# Fitting a minibinder to a CobW/HypB/UreG domain

This site on a CobW/HypB/UreG nucleotide-binding domain-containing protein mixes nonpolar side chains with charged and hydrogen-bonding groups, spread over helices and loops. A binder must cover the greasy patches without stripping water from polar groups it cannot satisfy. Ours is a 63-residue minibinder with two helices. All structures and binding effects here come from computer modelling, not measurement.

Target sequence: MCRSTDVKQAVLARNDDLAATLRGDLARRGTVLVNLLSSPGSGKTELLGRVLARAVERGVPVAALTADLATENDARRLARSGAPVQQVLTDGLCHLEALQVRTRLEGWLPEDTAVLFVENVGNLVCPASYDLGETLRIVLMAVTEGEDKPLKYPTAFGSAHLVVVTKTDLAEAAGFDEDAFRANVHRVNPGVGIVRTCARTGDGVDTLLDHALEARDGAPPHHPPLAPRPHDHTVHRTPGDETVHDHHPHPATTAP

Starting binder: PGEIITAEEYEKRMPEILEEEMEAFRKRGGDDPEKLRKYREQIKARYAIHKLEIKEYNERQRQ

Each variant is compared with the parent, the best design so far, which changes only when a variant ranks higher. Replaced residues belong to the binder, and their contact partners to the target.

## 1. Y39→R and I43→G

In the second helix, Y39 touches target C94 and hydrogen-bonds to N123, while I43 lies against V125 and C126.

The variant ranks far lower, and no reliable binding pose emerges. Glycine may cost both nonpolar contact and helix stability, but its effect cannot be separated from the arginine's.

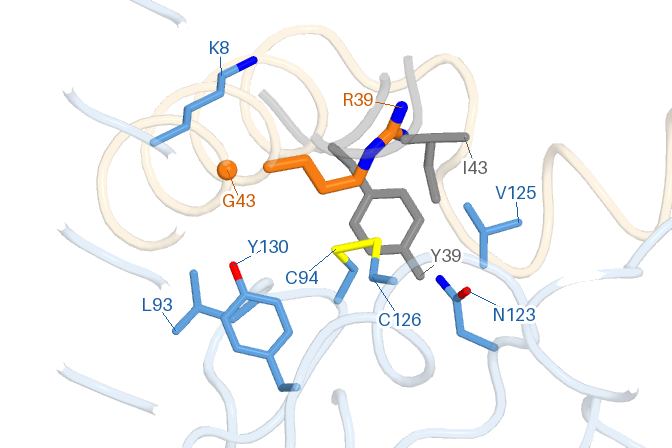
Y39→R and I43→G are laid onto the parent's pose near target C94, N123 and V125, with old side chains gray, new ones orange and target residues blue. Dashes in these pictures mark polar contacts in a single prediction; the description keeps to bonds found in a majority of the models.

## 2. I5→Q, Y39→I and E53→L

Loop residue I5 touches target P154, R187 and V188, with a backbone hydrogen bond to R187. Y39 meets C94 and N123, while E53 grazes T155 and L226.

Predicted binding is greatly reduced, again without a dependable pose. Putting polar glutamine against proline and valine is one plausible cause.

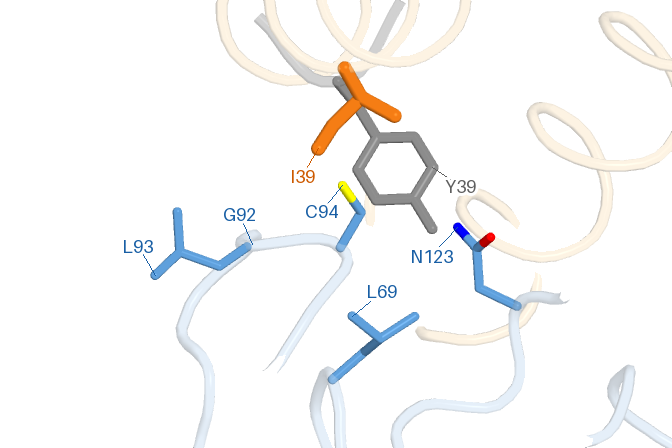
Y39→I is overlaid on the parent's pose near target C94 and N123.

## 3. E9→D and R13→F

In the first helix, E9 forms a salt bridge with target R187. R13 forms another with D148 and touches K152.

Predicted binding is essentially unchanged. Both bridges disappear, while F13 rests against L151 and K152. The bridges may contribute little, or the new packing may offset their loss.

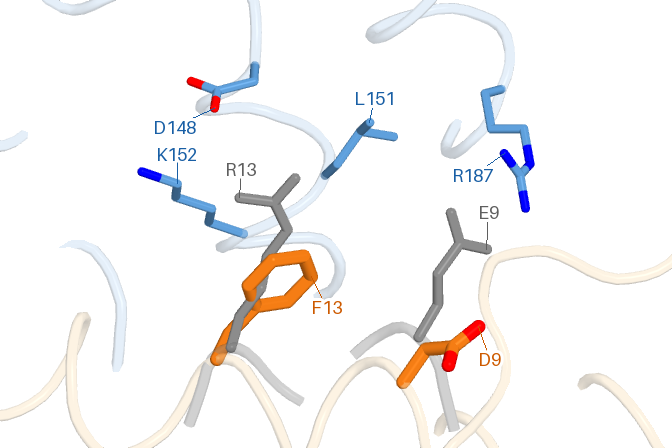
E9→D and R13→F appear with target D148, L151, K152 and R187.

## 4. I17→V

I17, in the first helix, sits against target K152 and Y153.

The modelled interface improves greatly, and this variant becomes the parent. Valine is one carbon smaller yet touches the same residues, so its contacts do not explain the gain. Binder E21 now also packs against target Y153, suggesting that the helix may settle more closely.

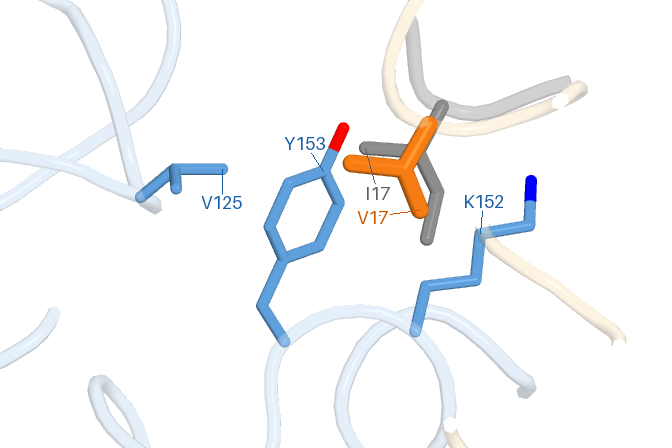
I17→V appears beside target V125, K152 and Y153.

## 5. E56→D and E59→V

Neither glutamate, late in the second helix, has a lasting contact with the target.

The variant ranks about level with the parent. The new residues also lack steady partners, which probably explains the indifference.

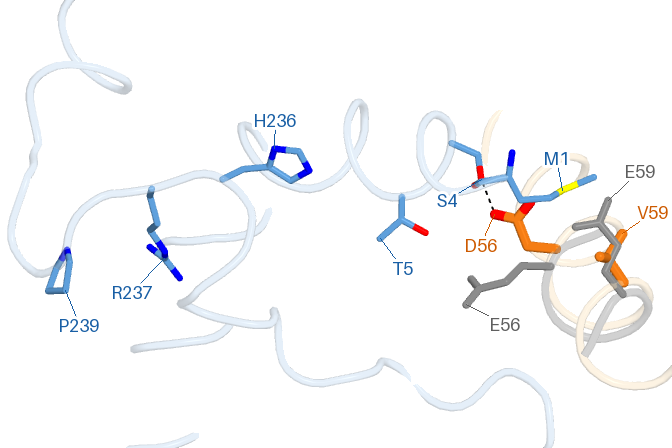
E56→D and E59→V are shown with target S4, T5 and R237.

## 6. A24→N and G29→Y

Toward the end of the first helix, A24 touches target P40, while G29 has no steady partner.

This pair comes out ahead in the prediction, and both replacements are carried forward. N24 still touches P40. Y29 lies against D68, L69 and A70 and hydrogen-bonds to D68. Tyrosine's ring and hydroxyl suit such a mixed surface, making it the likelier contributor, although neither replacement is tested alone.

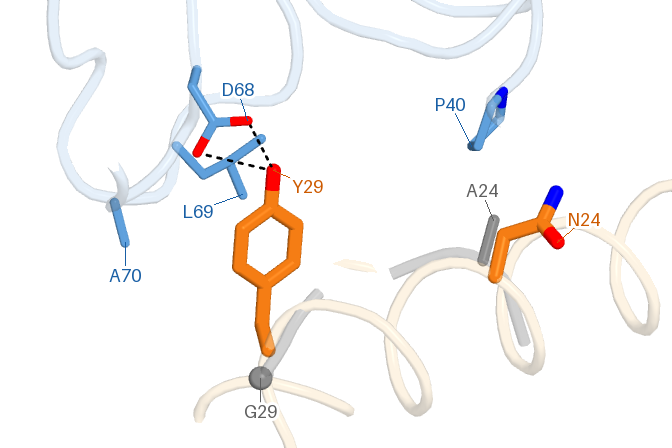
A24→N and G29→Y appear with target P40, D68, L69 and A70.

## 7. I5→V and I43→Q

I5 contacts target P154, R187 and V188, and I43 touches V125.

The modelled interface deteriorates. V5 keeps P154 and V188 but loses R187, including the backbone hydrogen bond. Q43 trades V125 for a hydrogen bond to N123. Lost packing at either position could be responsible.

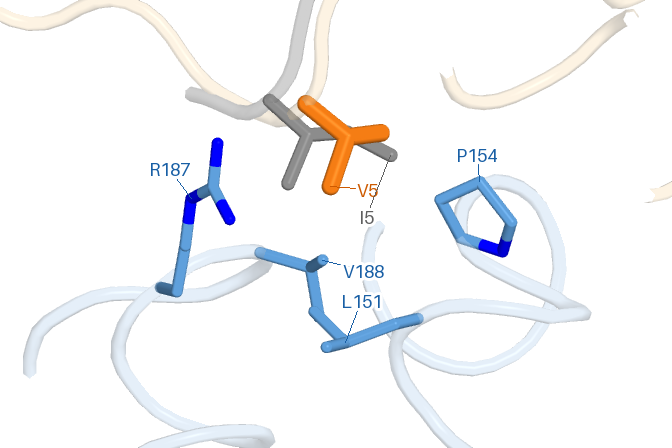
I5→V is shown near target P154, R187 and V188.

## 8. V17→M and R28→Y

V17 lies against target K152 and Y153, whereas R28 has no steady contact in this parent.

The variant comes out behind in the prediction. M17 loses Y153, Y28 reaches P40, and neighbouring binder Y29 lets go of target D68. Methionine may be too long for its space, or the added ring may disturb Y29.

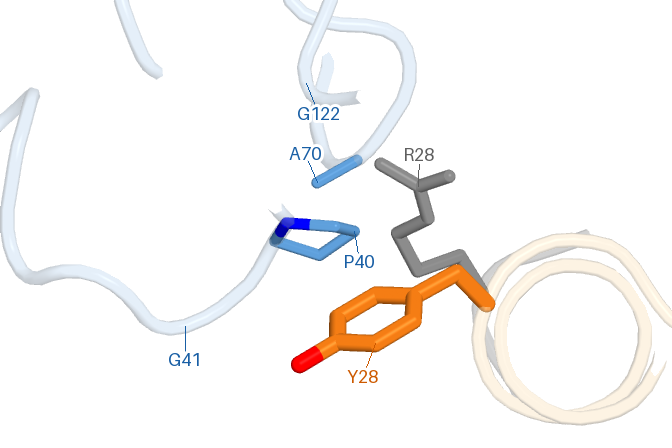
R28→Y appears near target P40 and A70.

## 9. Y10→F

Y10, in the first helix, rests on target P154.

Removing its hydroxyl leaves predicted binding about the same, so the parent stays. F10 also rests on P154, suggesting that the ring suffices for this contact.

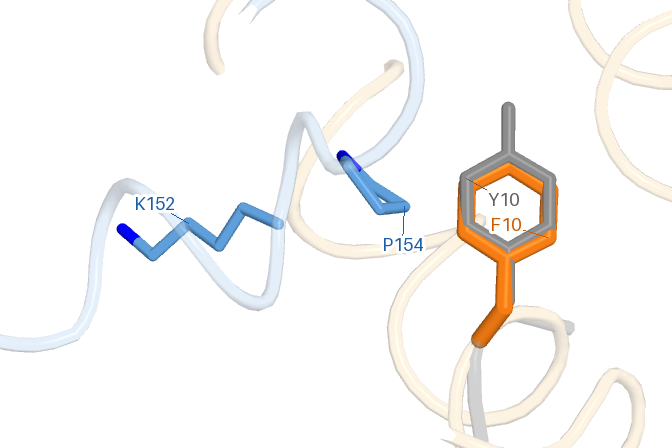
Y10→F is shown beside target K152 and P154.

## 10. R13→Y and H50→Q

R13 pairs with target D148 and touches L151 and K152. H50, in the second helix, contacts V125 and T155 and hydrogen-bonds to S129.

Together, these replacements are expected neither to help nor to hurt. Y13 keeps the packing without the salt bridge. Q50 retains T155 and the S129 bond, and hydrogen-bonds to the V125 backbone. Its amide plausibly takes over histidine's polar role.

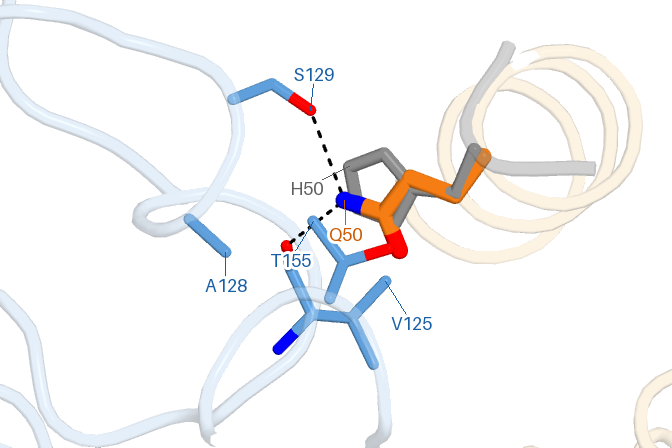
H50→Q appears with target V125, S129 and T155.

## 11. I4→Q and Q42→L

Loop residue I4 touches target R187, V188, P225 and L226. Q42, in the second helix, contacts C94 and hydrogen-bonds to the backbone of G92 and C94.

Predicted binding is reduced. Q4 only brushes R187, and binder I5 loses its hold on that residue. L42 still touches C94, but its side chain cannot hydrogen-bond. Either mismatch could matter: an amide facing a largely greasy patch, or a hydrocarbon facing polar backbone.

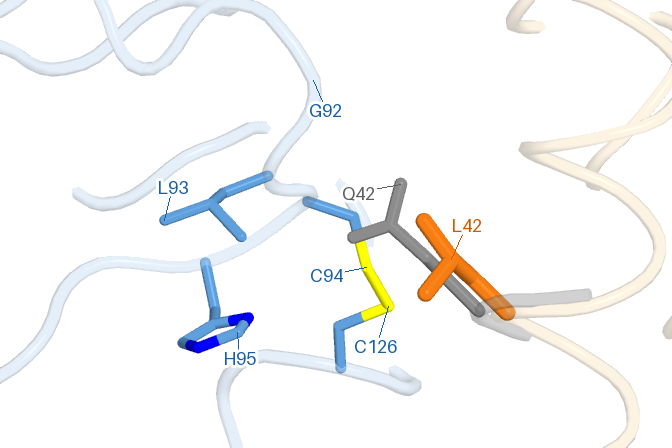
Q42→L is shown near target G92, L93 and C94.

## 12. Y39→S and R46→H

Y39 touches target C94. R46 contacts C126 and Y130, hydrogen-bonds to Y130, and lies near the similarly charged K8.

The ranking hardly moves. S39 has no steady partner, while H46 keeps the C126 and Y130 interactions and packs against K8. Y39 therefore seems dispensable here, unless histidine compensates for its loss.

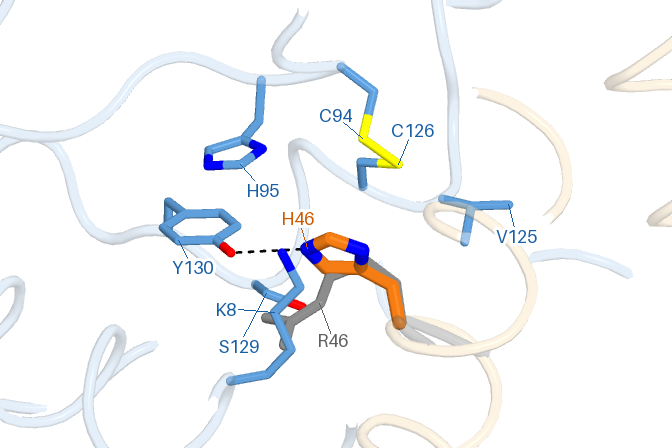
R46→H appears with target K8, C126 and Y130.

## 13. E20→F and E53→R

E20 forms a salt bridge with target K152 and a hydrogen bond with Y153. E53 skims T155 and L226.

The variant comes out about even in the prediction. Both new side chains make only glancing contacts. E20's bonds may offer little advantage over its interactions with water.

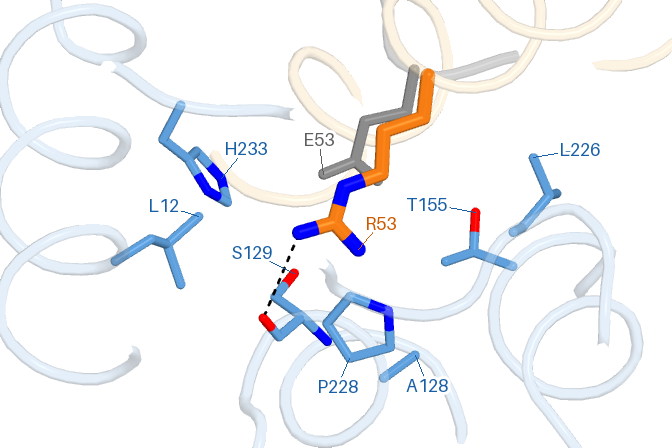
E53→R is shown near target S129, T155 and L226.

## 14. Y10→F, R46→A and Y47→L

Y10 rests on target P154, R46 contacts C126 and Y130 close to K8, and Y47 grazes V125.

This combination is expected to help, and all three replacements enter the parent. F10 keeps P154, while A46 and L47 both pack against V125. Since Y10→F alone makes little difference, the gain probably involves the other two. They may cover V125 better while removing a positive charge near K8. Charge relief may not be enough, since the variant with H46 ranks level.

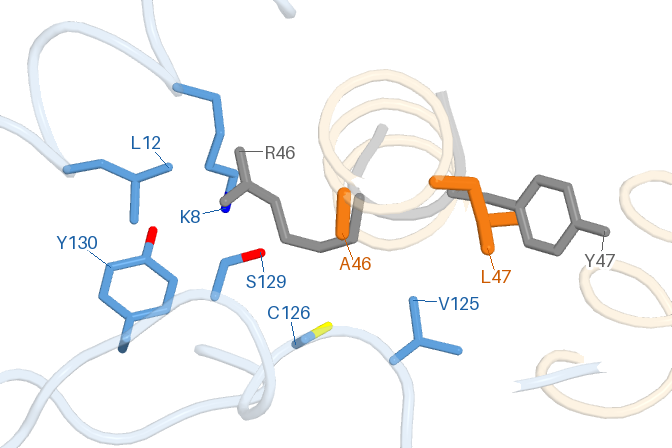
R46→A and Y47→L appear with target K8, V125 and Y130.

## 15. R28→H, A46→G and L47→M

In this parent, R28 forms a salt bridge with target D68, and A46 and L47 touch V125.

Predicted binding is roughly unchanged, and the parent is kept. H28 has no steady contact, while G46 and M47 scarcely reach V125. The contacts do not explain why these losses are tolerated.

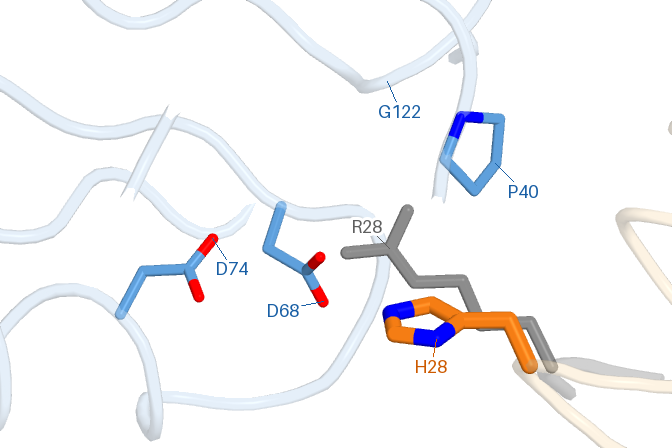
R28→H is shown near target P40 and D68.

## What the target asks of a binder

Variant 14 is the best overall and ranks far above the start in predicted binding. It carries Y10→F, I17→V, A24→N, G29→Y, R46→A and Y47→L.

Final binder: PGEIITAEEFEKRMPEVLEEEMENFRKRYGDDPEKLRKYREQIKAALAIHKLEIKEYNERQRQ

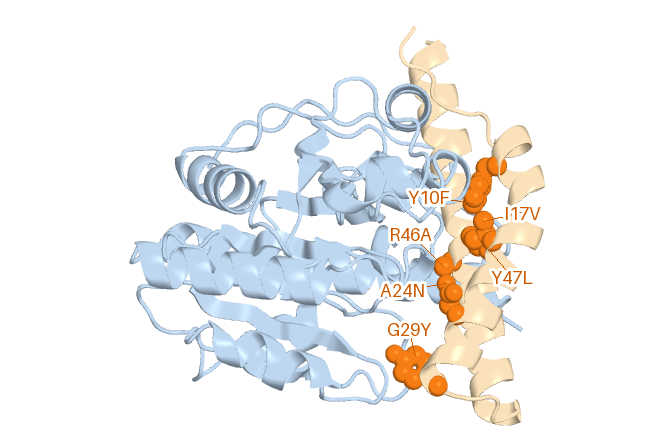
The final complex shows the target in pale blue and the binder in pale orange, with side chains that differ from the start as orange spheres.

The predictions favor compact valine at binder position 17, against target K152 and Y153, the only gain traced to a single replacement. They also favor binder Y29 against target D68, L69 and A70, in company with binder N24. Around target V125, they favor nonpolar binder residues I43, A46 and L47, although the last two tolerate some change.

Combined replacements suggest keeping binder I4 and I5 on the patch around target V188, and the amide of binder Q42 against the target backbone at G92 and C94. Either tested aromatic ring serves at binder position 10, and histidine or glutamine at 50. The salt bridges from binder positions 9, 13, 20 and 28 appear more negotiable.

The predictions discourage polar or shortened side chains at the binder's contact isoleucines 4, 5 and 43, longer ones at 17, and a purely nonpolar one at 42, though most of these cautions rest on replacements made together.